Residue replacements in a nanobody against a peptidoglycan-binding protein

The target is a peptidoglycan-binding protein from Oscillospiraceae.

Target sequence: MYSTPSNEILRQAQQACKAMAPLLAPLEDCPVNGRHCAATRRNLCRLQRMMGLPQTGEADEAMVRRLQRLNQLCQVCVKAHGPGYAVN

Starting nanobody: QVQLQESGGGSVQAGGSLKLSCAASGRTFEDLIIGWFRQAPGQDREFVATILLEGTTIYADSVKGRFTISRDNAKNTGYLQMNSLKPEDTAVYYCAAANILEDGTSSGFDYWGQGTQVTVSS

Predicted complex (target, then binder):
Amino acid sequence: MYSTPSNEILRQAQQACKAMAPLLAPLEDCPVNGRHCAATRRNLCRLQRMMGLPQTGEADEAMVRRLQRLNQLCQVCVKAHGPGYAVN
Amino acid sequence: QVQLQESGGGSVQAGGSLKLSCAASGRTFEDLIIGWFRQAPGQDREFVATILLEGTTIYADSVKGRFTISRDNAKNTGYLQMNSLKPEDTAVYYCAAANILEDGTSSGFDYWGQGTQVTVSS
């Protein structure tokens, strides 16, 4: 028994994680290649915890929308003032 | 559905301190990301600080080391402690909030207070 997430869904989640990693101290750098890995799973769990969601480490379409929205909010902060610096 | 009310603004001399409060009503406060923005006359609104659900904070470079954002979920209130104030900190300060779990909301902060004036004299 096996299933894999869509490569594109996972890649979009990874892109959001990678963009947020310099800004949000709990996140670590991760690849953007549509393939699951330990760094991607850890980042997804951390973001799910921050959102009060079950920490599955998995991304579906709904999770990608949440990550993209969070990333856009972070980017509003960065764009208005240049690169921000996360404390914590 | 979320109503934000700022308080704590006022006038202070350069080098002084102020603490702003943002009281929230209408929704569970712990589900909100809280941010502070400011707008001086003739300028675009600029980001100051945000605090996420877990307490991770982000600051604009212009305020790092001087301002501290915090929250007290039991009181449904966010705070901005502003130390070492400079005349260039003079602005209307807005509290903002977002619930990133809601579908169909905007890409930025969804809820805004009416603002509180902060004036720093040289």

All structures and binding effects described here are computed predictions, not laboratory measurements.

The first candidate changes the binder, numbered sequentially along its chain, from T to Y at position 56, L to D at 101, G to P at 104 and S to D at 107. It ranks better and becomes the running best. In CDR2, where T56 only grazed the target, Y56 lies against target P26 and M50 and hydrogen-bonds to the backbone of A25. In CDR3, D101 trades a nonpolar contact with target L53 for a salt bridge to R66, P104 gains contact with target R69, and D107 stays peripheral. An aromatic ring on a nonpolar patch and an acid beside an arginine both make chemical sense, but the pose also shifts, and no single replacement can take the credit.

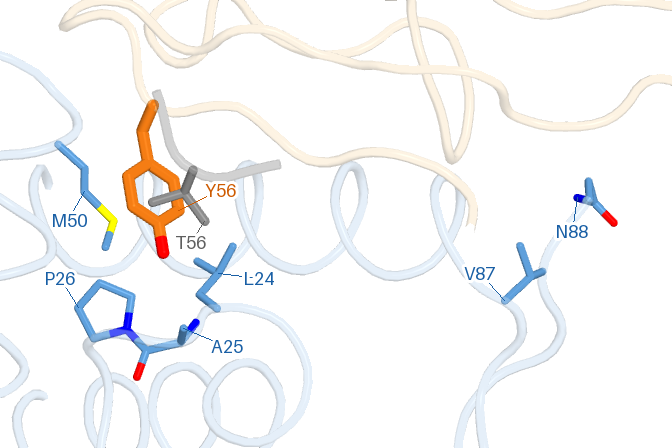
T to Y at position 56 near target A25, P26 and M50, with the old side chain gray, the new one orange and target residues blue. Throughout, dashed lines are the polar contacts of just the one model drawn; the discussion ignores those that don't recur across predictions.

Next come L to I at position 53, E to W at 54, Y to H at 56 and I to L at 100. The candidate ranks about the same, so the running best stays. Binder I53 loses target M51, and H56 exchanges the tyrosine's contacts for target L24. Binder W54 gives up a backbone hydrogen bond but covers target M50, M51 and L70, while L100 leaves target M51 and R66 for L70. These gains and losses may cancel.

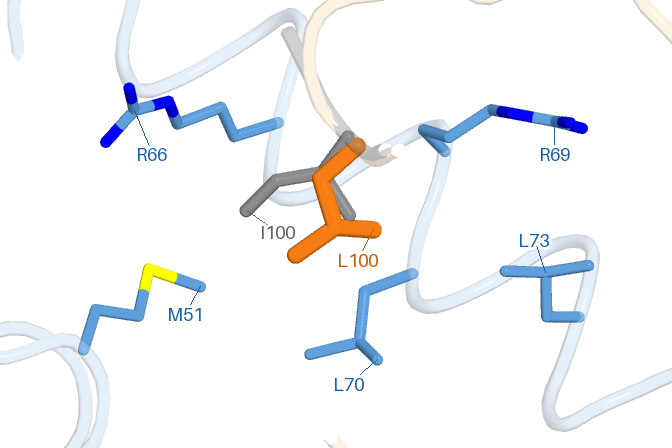
I to L at position 100, with target M51, R66, R69 and L70.

Combining I to T at position 33, L to T at 53, Y to F at 56 and S to R at 106 gives a far poorer predicted binder. It cannot be placed reliably on the target, so contacts offer no explanation. On chemistry alone, binder R106 might be unwelcome beside the positively charged target R69.

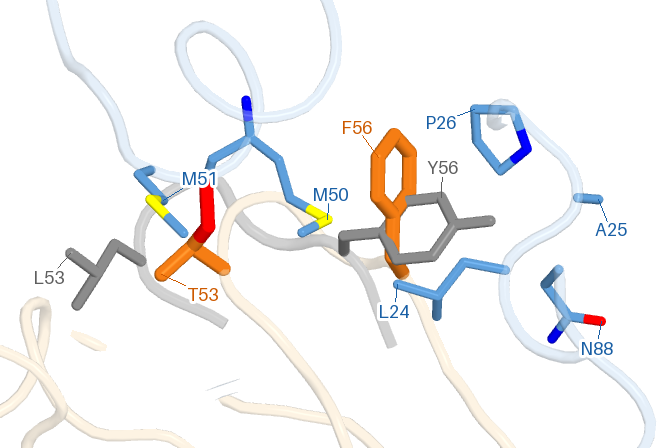
Y to F at position 56 and L to T at 53, with target A25, P26, M50 and M51.

The pair P to W at position 104 and G to K at 108 is expected to hurt. Binder W104 keeps the contact with target R69 and adds L73, but K108 loses the backbone hydrogen bond that glycine made to target R69. That loss, or an extra positive charge near the arginine, may outweigh the added packing.

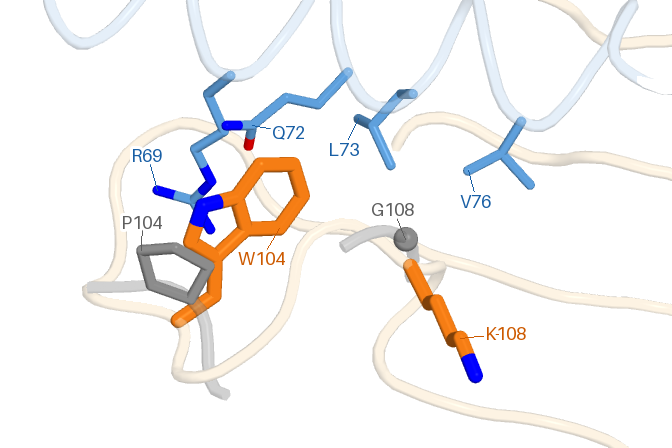
P to W at position 104 and G to K at 108, with target R69 and L73.

With L to A at position 52 and D to P at 110, the design ranks worse. Binder L52 had only a light hold on target M50 and L70, and alanine has no lasting contact. Proline removes the salt bridge from binder D110 to target R69, a plausible cost, although the pose also moves and binder E54 loses its backbone bond to target M50.

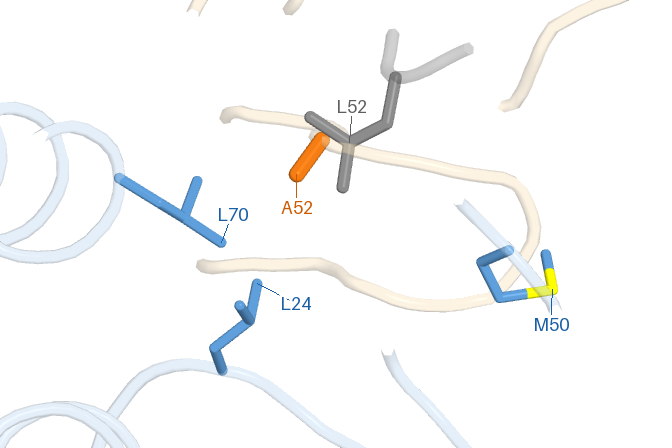
L to A at position 52, with target L24, M50 and L70.

The replacements E to G at position 54 and G to S at 108 are expected to help, and both enter the running best. Binder G54 gives up packing against target M50 and G52 yet retains the backbone hydrogen bond to M50, suggesting that the glutamate side chain is dispensable. In a shifted pose, binder S108 preserves the backbone bond to target R69 while reaching V76.

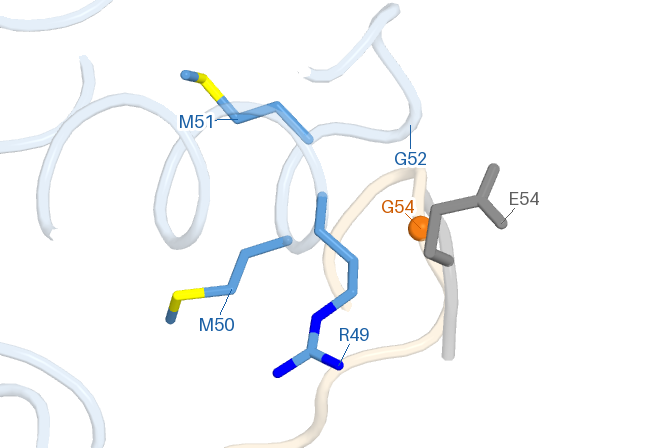
E to G at position 54, with target R49, M50, M51 and G52.

A candidate carrying Y to T at position 56 and F to Y at 109 ranks worse. Binder Y56 spanned target P26, M50 and N88, whereas the smaller threonine reaches only M50. Either ring at 109 rests on target L73, so reduced coverage at 56 is the more visible explanation, though the new hydroxyl at 109 may also cost something.

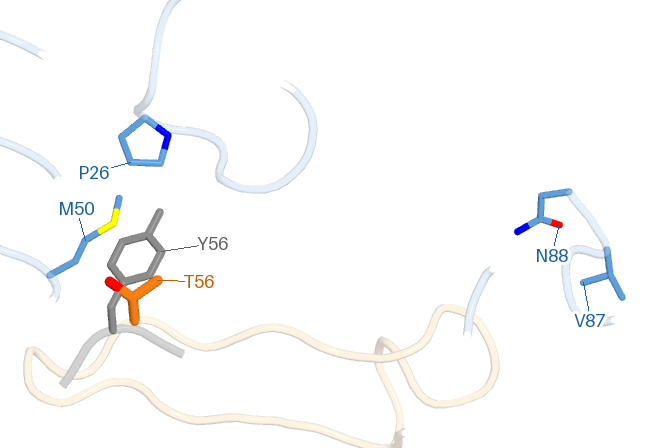
Y to T at position 56, with target P26, M50 and N88.

Changing L to V at position 52 and D to Y at 107 yields a better predicted binder, which becomes the running best. Binder V52 keeps target L70 but loses M50, and Y107 only brushes target Q72, against which the aspartate sat. As the pose adjusts, binder L53 picks up target M50 and binder G54 loses its backbone bond to it. These contacts do not readily explain the gain.

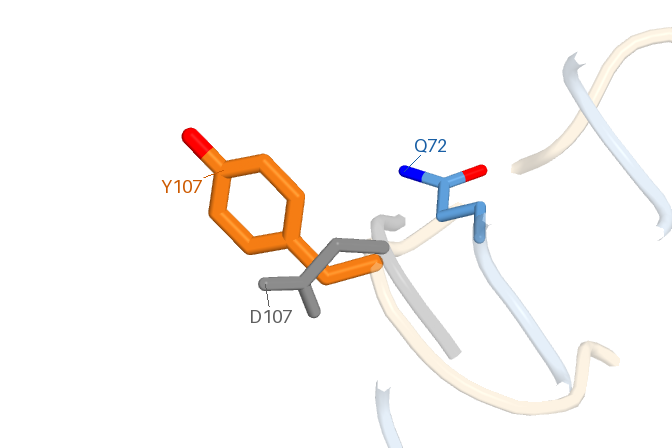
D to Y at position 107, with target Q72.

The next candidate has I to F at position 58 and Y to A at 107, and it ranks worse. Binder F58 extends beyond target C74 to L23, L24 and C77, while A107 is as loosely engaged as the tyrosine was. Elsewhere, binder L53 loses target M50. The cause is unclear, but touching more nonpolar surface evidently does not ensure a better rank.

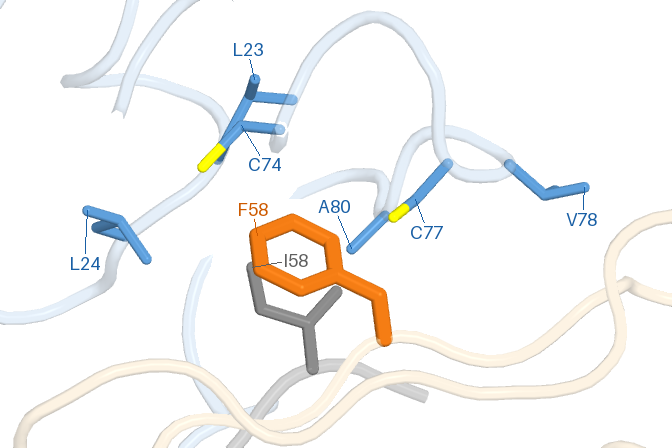
I to F at position 58, with target L23, L24, C74 and C77.

Together, L to I at position 53 and P to L at 104 are expected to hurt greatly. Binder L53 nestled against target M50 and M51, which isoleucine, branched closer to the backbone, hardly reaches. Binder L104 still meets target R69 and adds Q68, but it lacks the proline ring that may hold CDR3 in shape.

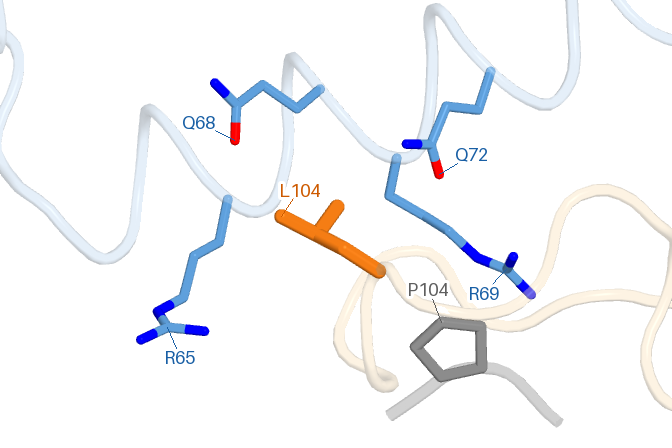
P to L at position 104 near target Q68 and R69, with the old binder laid onto the new pose.

With Y to N at position 56, I to W at 100 and P to E at 104, the candidate ranks far worse. No trustworthy pose emerges, leaving its contacts unknown. Binder I100 sat among target M51, R66, R69 and L70, where tryptophan may be too bulky, but the other replacements also remove side chains that met the target.

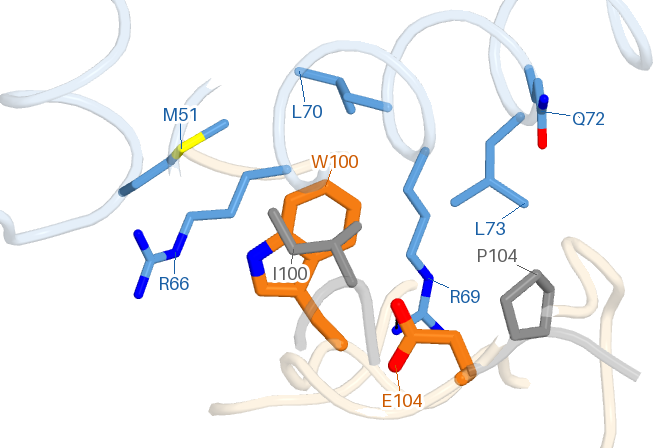
I to W at position 100 and P to E at 104, with target M51, R66, R69 and L70.

Another candidate joins Y to S at position 56, F to Y at 109 and D to E at 110. It is a much poorer predicted binder. Binder Y109 still meets target L73, and E110 keeps the salt bridge to target R69. The clear difference is that binder S56 only skims target P26 and M50, again suggesting that a small side chain covers this patch poorly.

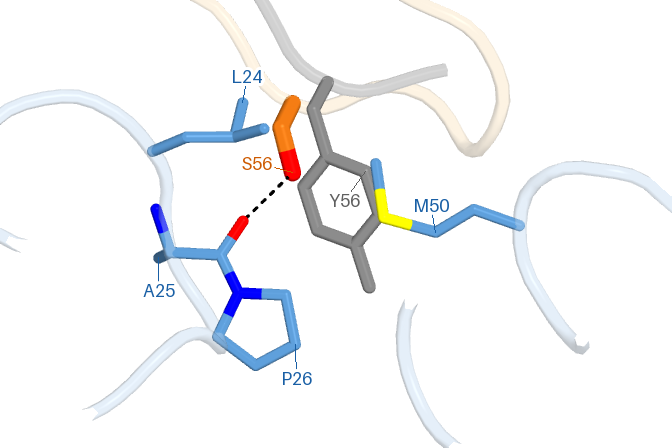
Y to S at position 56, with target L24, A25, P26 and M50.

The combination of V to F at position 52, Y to F at 56, P to N at 104 and S to W at 106 ranks far worse. In the shifted pose, binder F52 adds target M50, and F56 retains target P26 and M50. In CDR3, however, N104 largely lets go of target R69, and W106 loses serine's backbone hydrogen bond to it. A looser grip on this arginine may be responsible.

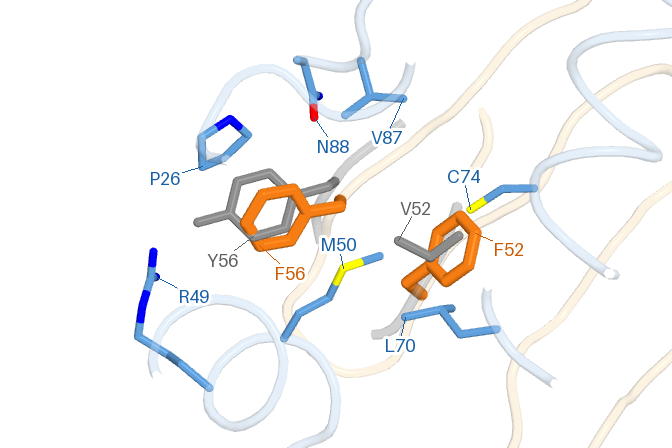
Y to F at position 56 and V to F at 52, with target P26, M50 and L70.

Introducing A to F at position 98 and P to H at 104 makes a far poorer predicted binder. Binder F98 keeps target L73 and now reaches R69, but H104 scarcely meets that arginine. Binder I100 also loses its packing there, and S106 and S108 lose their backbone bonds to it. The large ring at 98 may disturb how the loop surrounds target R69, as may the loss of proline.

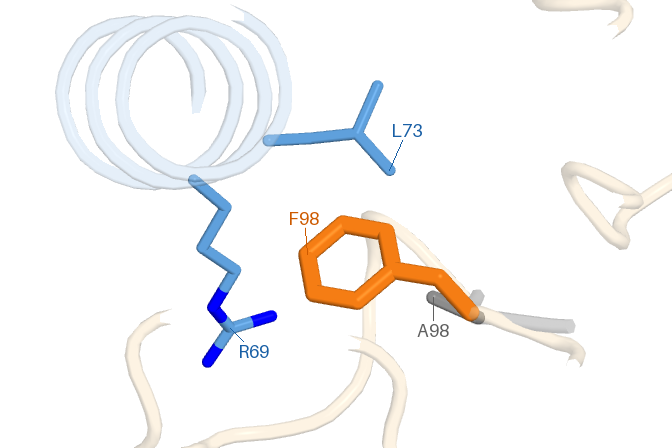
A to F at position 98, with target R69 and L73.

A candidate with V to L at position 52, L to Q at 53 and Y to E at 107 ranks better and becomes the running best. Binder L52 regains target M50, Q53 keeps target M51 while releasing M50, and E107 settles against target Q72, which tyrosine only brushed. The pose shifts, restoring hydrogen bonds from binder G54 and Y56 to the target backbone, though binder A98 and I100 lose some packing. The restored bonds may contribute, as may an acid near the target's arginine-bearing helix.

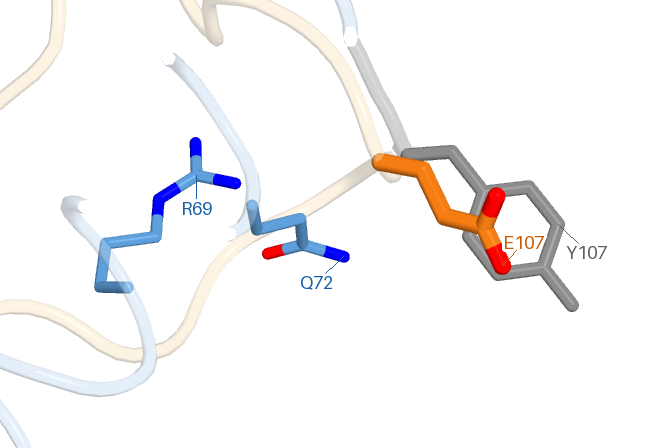
Y to E at position 107, with target R69 and Q72.

The set Q to I at position 53, G to V at 54, A to F at 98 and S to Y at 108 is expected to hurt severely. Binder I53 keeps target M51, and Y108 holds its backbone bond to target R69 while lying against Q72 and V76. Binder V54, however, touches target M50 without glycine's backbone bond. Once again, binder F98 meets target R69 as binder I100 loses it, which supports the idea of crowding.

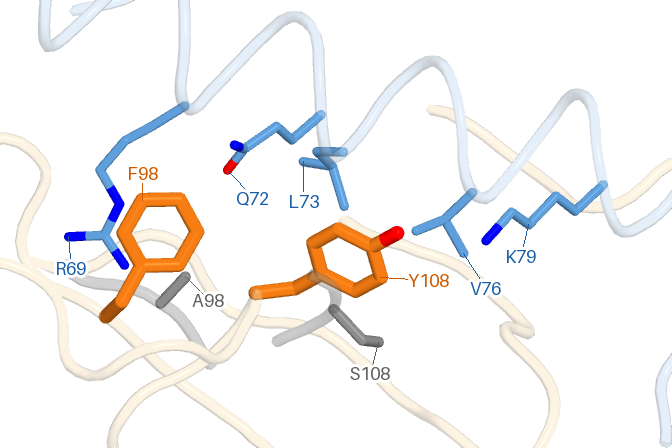
S to Y at position 108 and A to F at 98, with target R69, Q72, L73 and V76.

Making G to P at position 55, Y to W at 56 and Y to I at 59 gives a candidate that ranks worse. Binder W56 spreads onto target L27, R46 and L47 but lacks tyrosine's hydrogen bond to A25. Binder P55 and I59 lose the faint contacts of their predecessors, and G54 loses its bond to target M50. Broader packing may not repay the lost hydrogen bonds.

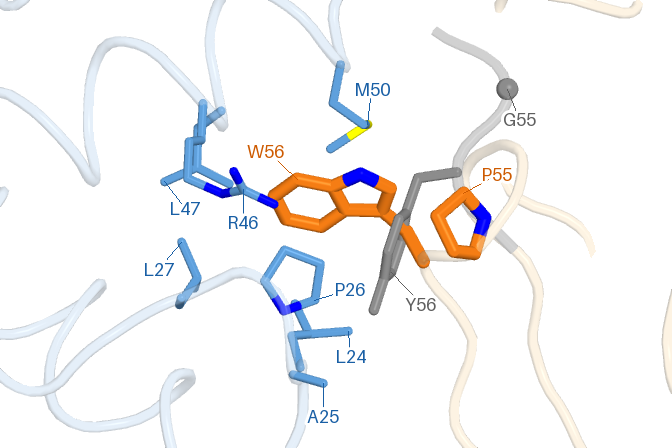
Y to W at position 56 and G to P at 55, with target A25, P26, R46 and M50.

The overall best is the running best that introduced Q53 and E107. It ranks far better than the start and has a confidently predicted interface, carrying Q53, G54, Y56, D101, P104, E107 and S108 as its new residues.

Final nanobody: QVQLQESGGGSVQAGGSLKLSCAASGRTFEDLIIGWFRQAPGQDREFVATILQGGYTIYADSVKGRFTISRDNAKNTGYLQMNSLKPEDTAVYYCAAANIDEDPTSESFDYWGQGTQVTVSS

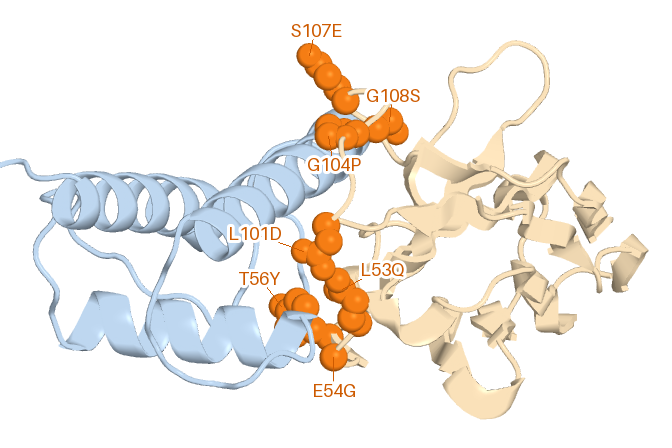
The final complex, with the target pale blue, the binder pale orange and side chains that differ from the start as orange spheres.

The predictions favor a binder whose CDR3 surrounds the target's R66 and R69. Binder D101 and D110 supply their respective salt bridges, I100 and P104 provide compact nonpolar packing, and the small S106 and S108 bond to target R69 through the backbone. Alongside them, the aromatic binder F109 covers target L73, and framework F47 rests on target C77, H81 and Y85.

In CDR2, the predictions favor tyrosine at 56, which can both cover target P26 and M50 and bond to A25. Glycine suffices at 54 for the backbone bond to target M50, and a medium aliphatic side chain suits 52. Binder 53 accepts leucine or glutamine, and 107 accepts an acid or tyrosine.

The predictions disfavor small side chains at binder 56, phenylalanine at 98, positive charges at 106 or 108, and giving up P104 or D110. Because every candidate combines replacements, these preferences remain inferences, but extra bulk repeatedly fails to improve the rank when existing hydrogen bonds are lost.